The target is a bacterial transglycosylase SLT domain-containing protein: MVDLPPDMQERVVCSITAAIKYEIPANILLAIAEKEGGKPGQWVRNSNGTHDVGSMQFNTAYLQDLSKYGITADHVAQAGCYAYDLAAWRVRQHIKNDRGDIWTKAANYHSRTPEYNSKYRADLIARAVKWAGWLEERFGGE

The starting design is an 89-residue minibinder: MSLLDFLTFLFFRDSSREKLRKFFKSLFAKVEITEEEIDELVDIVEEAKGKPPDDEPPSPESPFMKKLRRAVELRLFSPEEVERREKER

In silico complex, binder last:
């Protein structure tokens, strides 16, 4: 197993803690984080004028629905664990409320449109299998 | 539940304190970290296990998240980087 750089170690700790808190599979959250590939302070402009923000690439339109809870784009842009905690909550909402198998539900993080969901889902499964092996090696000890 | 769902249920929620310690010791093997600092991280994860999930999103001002952020940042980043992050908040 290759040692992780500090920012990836932070991602792992934050993601595992959030996954435990929200009772979702840790390997799914790590797979989403890896696939989104965001960084603190990162704002990626979309063609419709919205932005994807921070480590977990939350869309600003999505965050607008959460403004009633005092949650802003700046909160998910910051370094640290909050972006992963919010992402875990979001994945739990998809698992609780959406239709289909768990992979389709998790891929709704990206899109509910069947074509986009299916492509994200396939990539997500591959990443999640890799993370499951990584976690098993470090947890499965002797 | 499919076979793939079986592969996704590597839950840390049922993990013993000792397994969590081993995990964090392995994760931070190349980092200067004390046994007491590892125990702090384990305590934080154990606190997460005791908190039931709810339908409201987490507060960005949560004392729990502030505790976790501090515990992780102090171990992984230079004091200068930690200070820079504090100023951005």
């Amino acid at each position: 197993m290759v040692d992780l750089p500090p920012d990836m170690q932070e991602r792992v700790v934050c993601s595992i803690t959030a996954a435990i808190k929200y009772e979702i599979p840790a390997n799914i959250l790590l797979a989403i984080a890896e696939k989104e590939g965001g960084k603190p302070g990162q704002w990626v402009r979309n063609s419709n004028g919205t932005h994807d923000v921070g480590s977990m690439q939350f869309n600003t339109a999505y965050l607008q629905d959460l403004s009633k809870y005092g949650i802003t784009a700046d909160h998910v842009a910051q370094a640290g664990c909050y972006a992963y905690d919010l992402a875990a909550w979001r994945v739990r909402q998809h698992i609780k409320n959406d239709r289909g198998d768990i992979w389709t539900k998790a891929a709704n993080y990206h899109s509910r449109t069947p074509e986009y969901n299916s492509k994200y889902r396939a990539d997500l499964i591959a990443r999640a299998v890799k993370w499951a092996g990584w976690l098993e090696e470090r947890f499965g000890g002797e | 539940m499919s076979l793939l769902d079986f592969l996704t249920f590597l839950f840390f929620r049922d993990s013993s304190r000792e397994k969590l310690r081993k995990f964090f010791k392995s994760l931070f093997a190349k980092v200067e970290i004390t046994e007491e600092e590892i125990d702090e991280l384990v305590d934080i994860v154990e606190e997460a296990k005791g908190k039931p999930p709810d339908d409201e999103p987490p507060s960005p001002e949560s004392p729990f998240m502030k505790k976790l952020r501090r515990a992780v940042e102090l171990r992984l980043f230079s004091p200068e980087e930690v200070e820079r992050r504090e100023k951005e908040r």

The site spans several target helices. Binder F23, F24, L27 and F28, on helix 2, cover a largely hydrophobic patch around target V12, V13, I16, W134 and F139. A proline-rich binder loop lies against target Y69, Y82 and W89, and binder helix 4 runs past target E10, T17 and C81. All structures and binding effects described here are computed, not measured. Mutations always refer to the binder, and each variant is built on and compared with the best design so far, the incumbent.

A29R/K30D/E56P is predicted to be deleterious. Binder R29 only grazes target D3, while D30 replaces a lysine beside that aspartate with a like charge. In the proline-rich loop, P56 keeps its contact with target Y69 but loses the backbone hydrogen bond to target W89. Either the repulsion or the lost bond could be responsible.

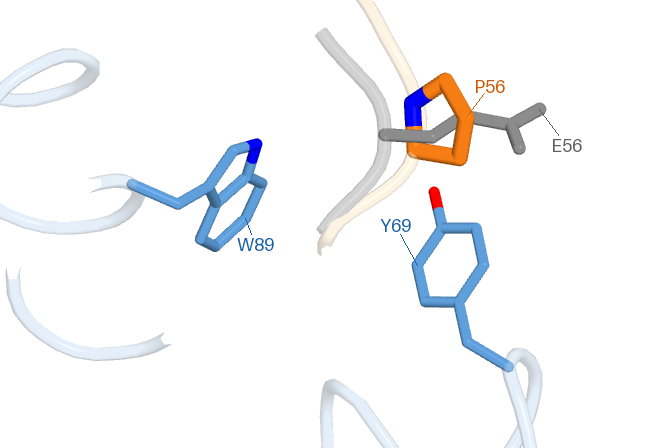
E56P beside target Y69 and W89, with the old side chain in gray, the new one in orange and target residues in blue. These views use one predicted model apiece and draw its polar contacts as dashes; the discussion ignores those that don't recur across predictions.

With S26L/L68F, computed binding goes down sharply. Binder L26 reaches target F139, and F68 meets target T17 and C81 as the leucine did. However, the binder shifts, and helix 2 loses other contacts with target W134 and F139. The larger ring may fit poorly under helix 4, although the pair does not separate the two effects.

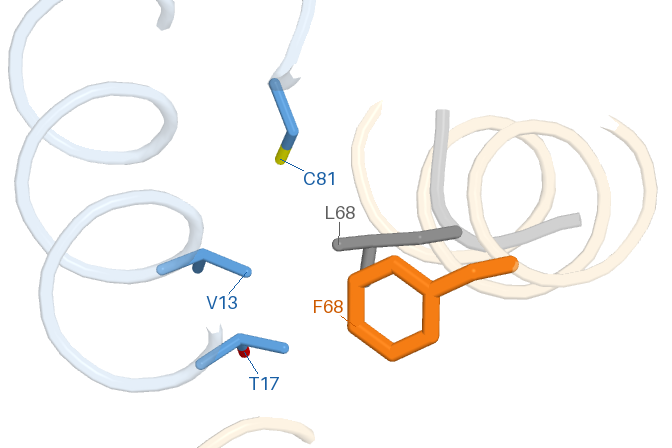
L68F with target V13, T17 and C81.

L4I/F77L is expected to hurt. Binder L4 rests against target W103 and I125, whereas I4 only skims the surface. Just after helix 4, L77 fails to hold the contacts that the phenylalanine makes with target P6 and E10, perhaps because it is shorter and lacks a flat ring.

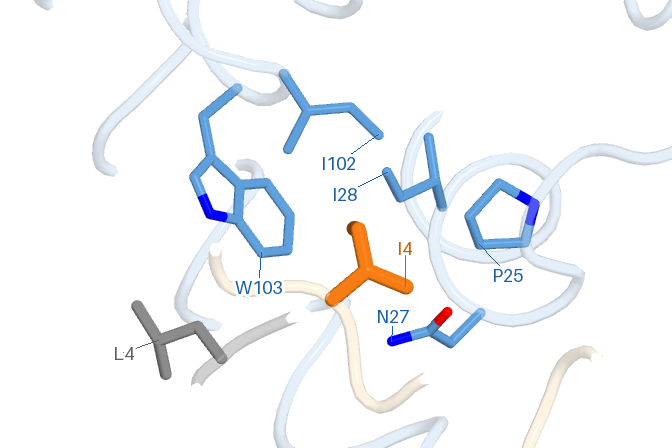
L4I near target N27 and W103, with the old binder overlaid on the new pose.

S15P/K19E is favored by the calculation and becomes the incumbent. Binder P15, in the loop before helix 2, settles against target I20 and F139, while E19 largely gives up the lysine's contact with target F139. Nearby, binder F9 gains a backbone hydrogen bond to target N27, and binder L10 meets target P25 and I28. Proline may suit this nonpolar surface and stiffen the loop, but neither mutation is tested alone.

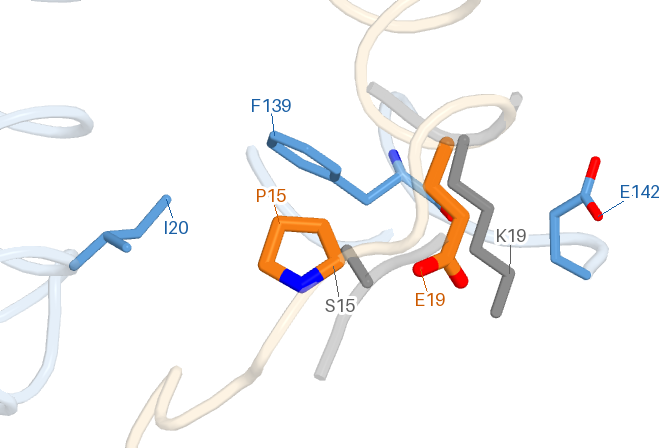
S15P and K19E with target I20, F139 and E142.

L10G/K30D/A48M is predicted to destabilize the complex strongly. Glycine removes a loop side chain that covers target P25, I28, I102 and W103, and neighboring backbone hydrogen bonds to target A26 and N27 disappear. Binder D30 also trades a salt bridge with target D3 for likely repulsion. The added contact of binder M48 with target T17 apparently cannot compensate.

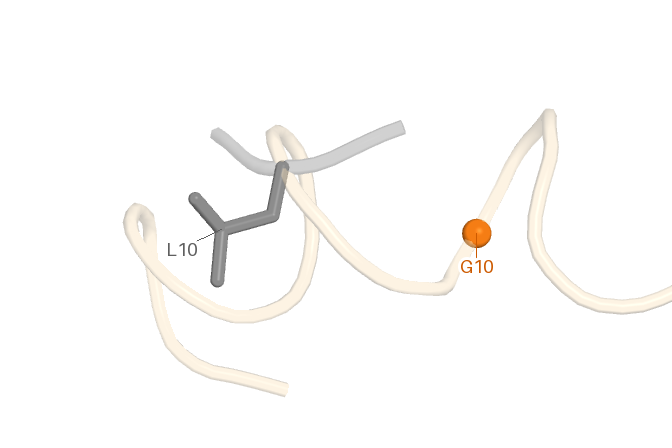
L10G, with the old binder overlaid on the new pose.

The calculation heavily disfavors E19Y/P58V/R85F. Binder P58 nestles among target Y22, Y82, D85, L86 and W89, whereas valine retains only the backbone hydrogen bond to target Y82. Binder F85 cannot form the arginine's salt bridge with target E10, and binder Y19 stays peripheral. The losses at positions 58 and 85 are the likelier causes.

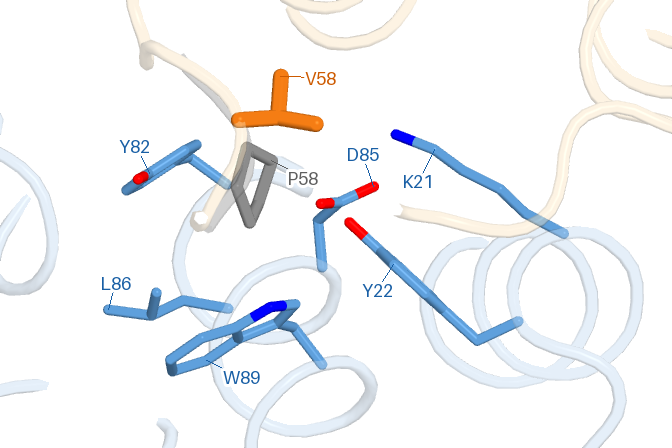
P58V among target Y22, Y82, D85, L86 and W89.

Computed binding goes down with L10M/P60L/F64H. Although methionine is hydrophobic, binder M10 finds no stable place on the patch that the leucine occupies. Binder L60 adds target I71, and binder position 64 exchanges target T17 for K21. As with glycine at position 10, backbone bonds to target N27 are lost, suggesting that leucine helps seat this loop.

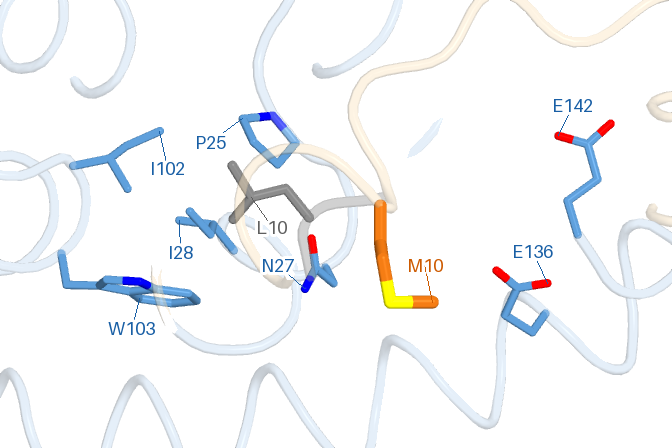
L10M with target P25, N27, I28, I102 and W103.

L4I/S26L is predicted to be neutral, so the incumbent stays. Binder position 4 is already marginal here, and L26 gains a closer contact with target R138 without evident benefit. This points toward L68F and F77L as the costly partners in the earlier pairs, though those were built on the starting design.

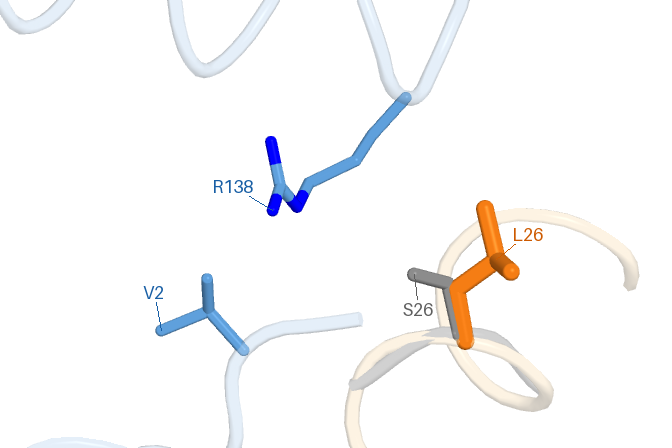
S26L with target V2 and R138.

D55E/R85K is disfavored by the calculation. Both mutations conserve charge, yet binder K85, on helix 5, loses the salt bridge to target E10 and the contact with target A79. Binder E55 remains only lightly engaged with target W89. Arginine's reach and broad guanidinium group may matter as much as its charge.

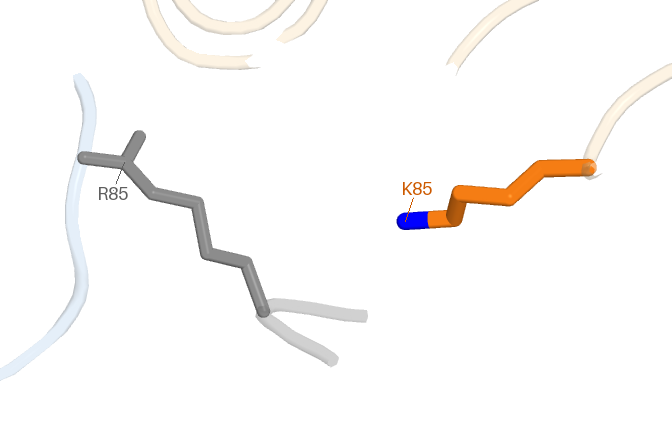
R85K, with the old binder superimposed on the new pose.

V45I/F77Y/R89A is predicted to destabilize the complex. Binder I45, on helix 3, sits more closely against target T17 and I20. Binder Y77, however, leaves target P6 and E10, and A89 drops a faint contact with target Q78. Hydrogen bonds to target N27 and A79 also vanish, and together these losses may outweigh the added packing.

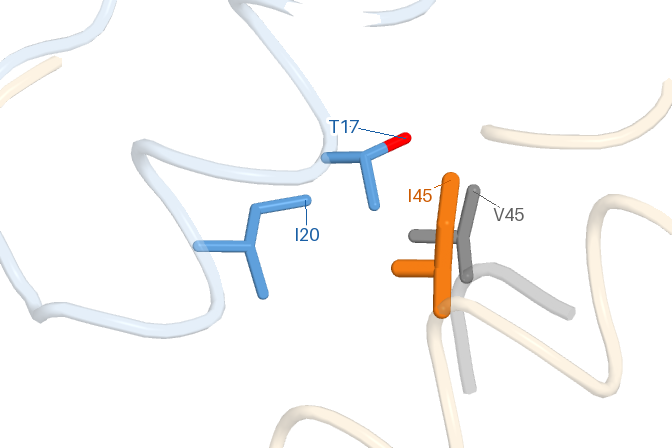
V45I with target T17 and I20.

With S26L/A29R/R89Y, computed binding goes up, and all three mutations join the incumbent. Binder R29 forms a salt bridge with target D3, alongside that of binder K30. Binder L26 lies against target R138, and the terminal Y89 brushes target G41, A77, Q78 and A79. Since S26L was part of a neutral pair, the new salt bridge is a plausible contributor, though it is not isolated. Its absence from the earlier A29R variant may reflect the adjacent K30D.

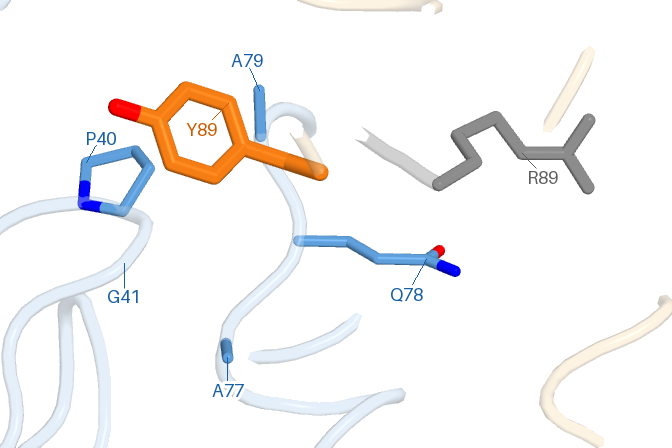
R89Y near target G41, A77, Q78 and A79, with the old binder overlaid on the new pose.

V45M/E56P is expected to hurt substantially. Binder M45 reaches target I16 and T17, but L27 and F28 on helix 2 lose contact with target V12 and V13, respectively. Binder P56 again lacks the backbone hydrogen bond to target W89. Proline may restrict the loop to an unsuitable shape, while the long methionine may disturb helix 2.

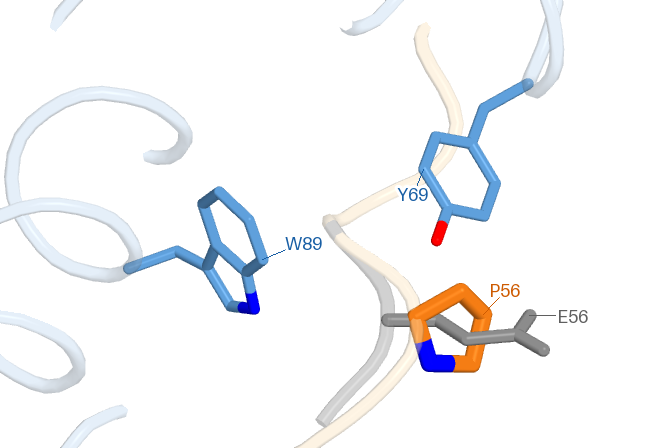
E56P with target Y69 and W89.

K30D/A48M/E56P is predicted to be strongly deleterious. Binder D30 contacts target V2 and forfeits the salt bridge to target D3, while binder M48 leans on target K21. Binder P56 now touches target Y69, I71 and W89 but still lacks the hydrogen bond. Extra nonpolar contact does not appear to replace the lost polar interactions.

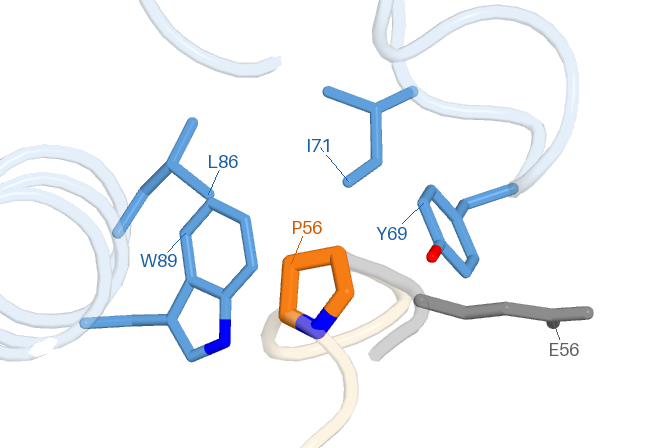
E56P near target Y69, I71, L86 and W89, with the old binder overlaid on the new pose.

For K30D/K49L, computed binding falls steeply. Binder L49 keeps target I20 and adds target K21, but position 30 again loses its salt bridge. The binder also shifts, loosening its L10 and F11 from target A26, I28 and W103. Every variant carrying K30D is disfavored, consistent with a preference for positive charge near target D3.

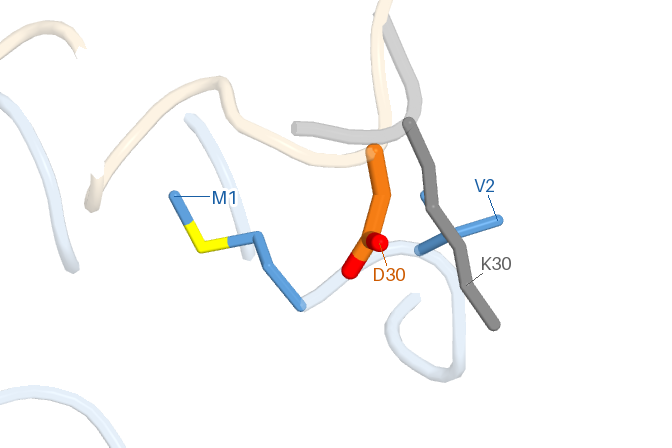
K30D near target M1 and V2, with the old binder superimposed on the new pose.

K22R/L76E is strongly disfavored by the calculation. Binder L76, on helix 4, lies across target P6, Q9 and E10. Glutamate gives up that packing and puts a negative charge near target E10. Because binder position 22 makes only glancing contacts before and after, L76E is the more probable cause.

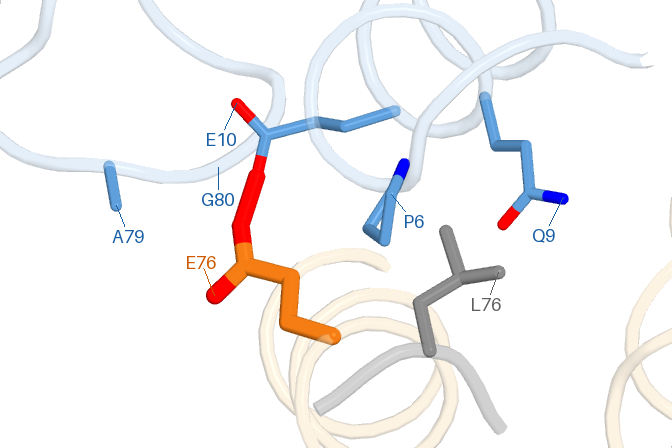
L76E with target P6, Q9 and E10.

A large destabilization is predicted for L4I/V45M/E56P. Binder position 4 is off the interface with either residue, and M45 only skims target I20 and K21. Binder positions 55 and 56 both lose their backbone hydrogen bonds to target W89, and binder D55 loses its salt bridge to target K96. This again suggests a poorly seated loop.

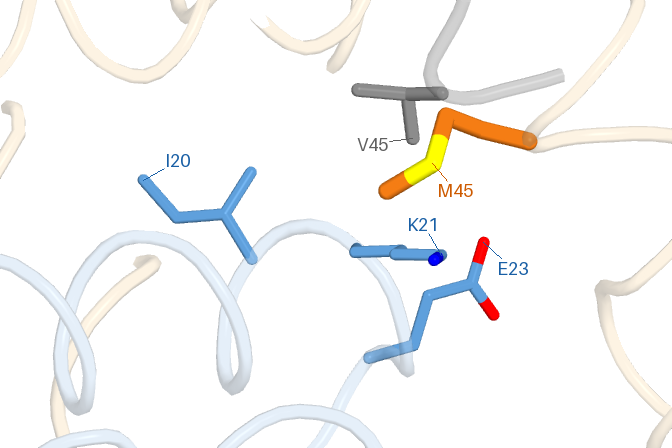
V45M near target I20, K21 and E23, with the old binder overlaid on the new pose.

L4I/V45M/F77P is expected to hurt severely. The mutated residues' own contacts explain little: binder I4 remains unengaged, M45 meets target T17, and P77 still touches target P6. Elsewhere, binder L27 loses its hydrogen bond to target Q9 and, as in every V45M variant, its contact with target V12. An indirect effect on helix 2 is possible.

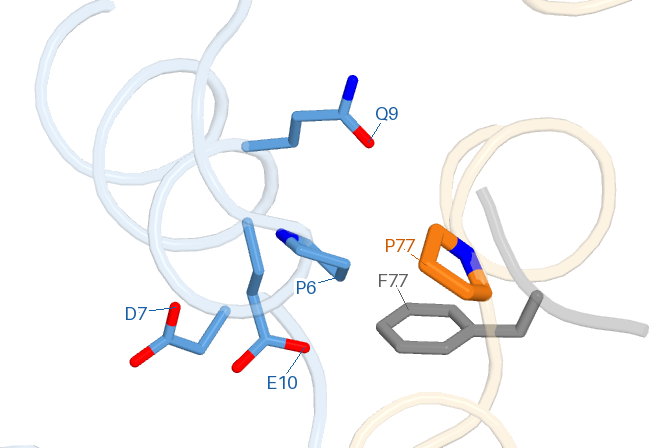
F77P with target P6, D7, Q9 and E10.

F77D/Y89F sends computed binding far down. Binder D77 keeps only a trace of the ring's contact with target P6, and binder F89 moves to target P5. Aspartate is probably a poor match for a nonpolar spot near acidic target D7 and E10. Binder D55 also loses its links to target W89 and K96, which the local changes do not readily explain.

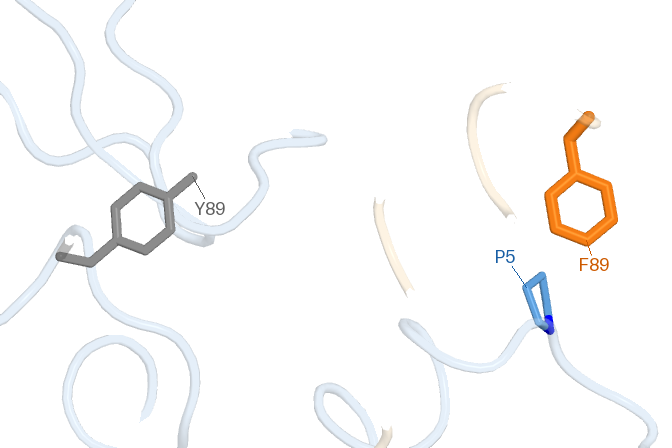
Y89F near target P5, with the old binder superimposed on the new pose.

P15W/F23L/E56S is predicted to be highly deleterious. Binder L23 keeps target I16 and F139 but no longer reaches target V12, W134 or R138. Binder S56 preserves the backbone bond to target W89 while losing target Y69, and binder W15 adds target I16. Underfilling the patch beneath helix 2 is a reasonable explanation, although the other mutations may contribute.

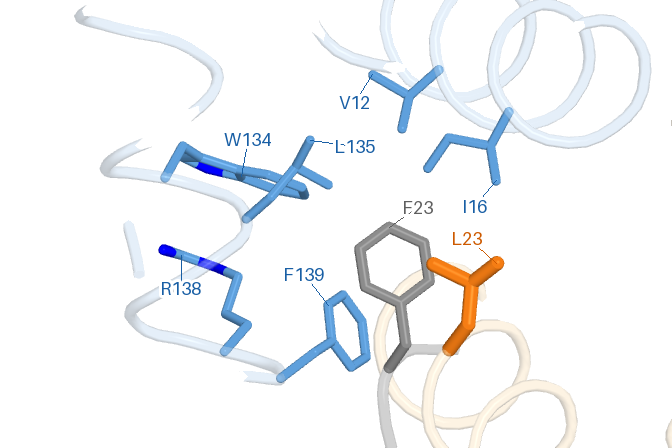
F23L among target V12, I16, W134, R138 and F139.

The best design overall carries S15P/K19E/S26L/A29R/R89Y and is predicted, with a confidently modelled interface, to bind better than the start: MSLLDFLTFLFFRDPSREELRKFFKLLFRKVEITEEEIDELVDIVEEAKGKPPDDEPPSPESPFMKKLRRAVELRLFSPEEVERREKEY

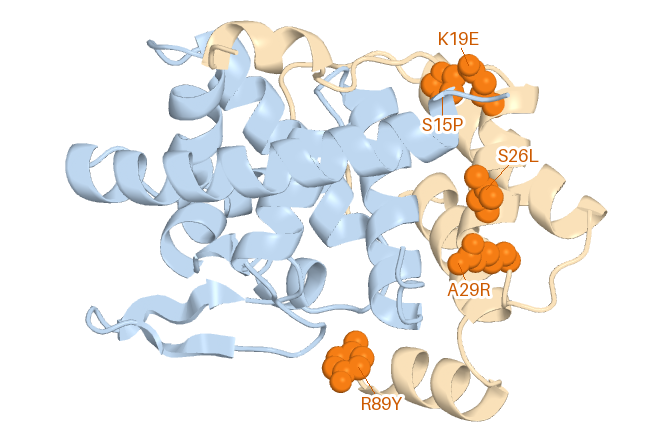
The final complex, with the target in pale blue, the binder in pale orange and side chains that differ from the start as orange spheres.

The predictions favor a binder that covers several hydrophobic patches with closely fitting side chains. These are L10 against target P25, I28 and W103, P15 against target I20 and F139, and an aromatic F23 between target V12, I16 and W134. Binder P58 fills the aromatic cluster of target Y22, Y82 and W89, while binder L76 and F77 cover target P6. Backbone hydrogen bonds complete the fit, from binder F11 to target A26 and N27 and from binder positions 55 and 56 to target W89. At acidic target residues, the predictions favor positive partners: binder R29 and K30 for target D3, and arginine at binder position 85 for target E10.

The calculation disfavors variants with acidic residues at binder positions 30, 76 or 77, proline at 56, methionine at 45 or phenylalanine at 68. It also disfavors those that replace binder L10, F23, P58, F77 or R85, even with similar residues. Because every variant combines mutations, these preferences are inferences, but added contacts repeatedly fail to offset the predicted cost of losing a fitted side chain, a salt bridge or a backbone hydrogen bond.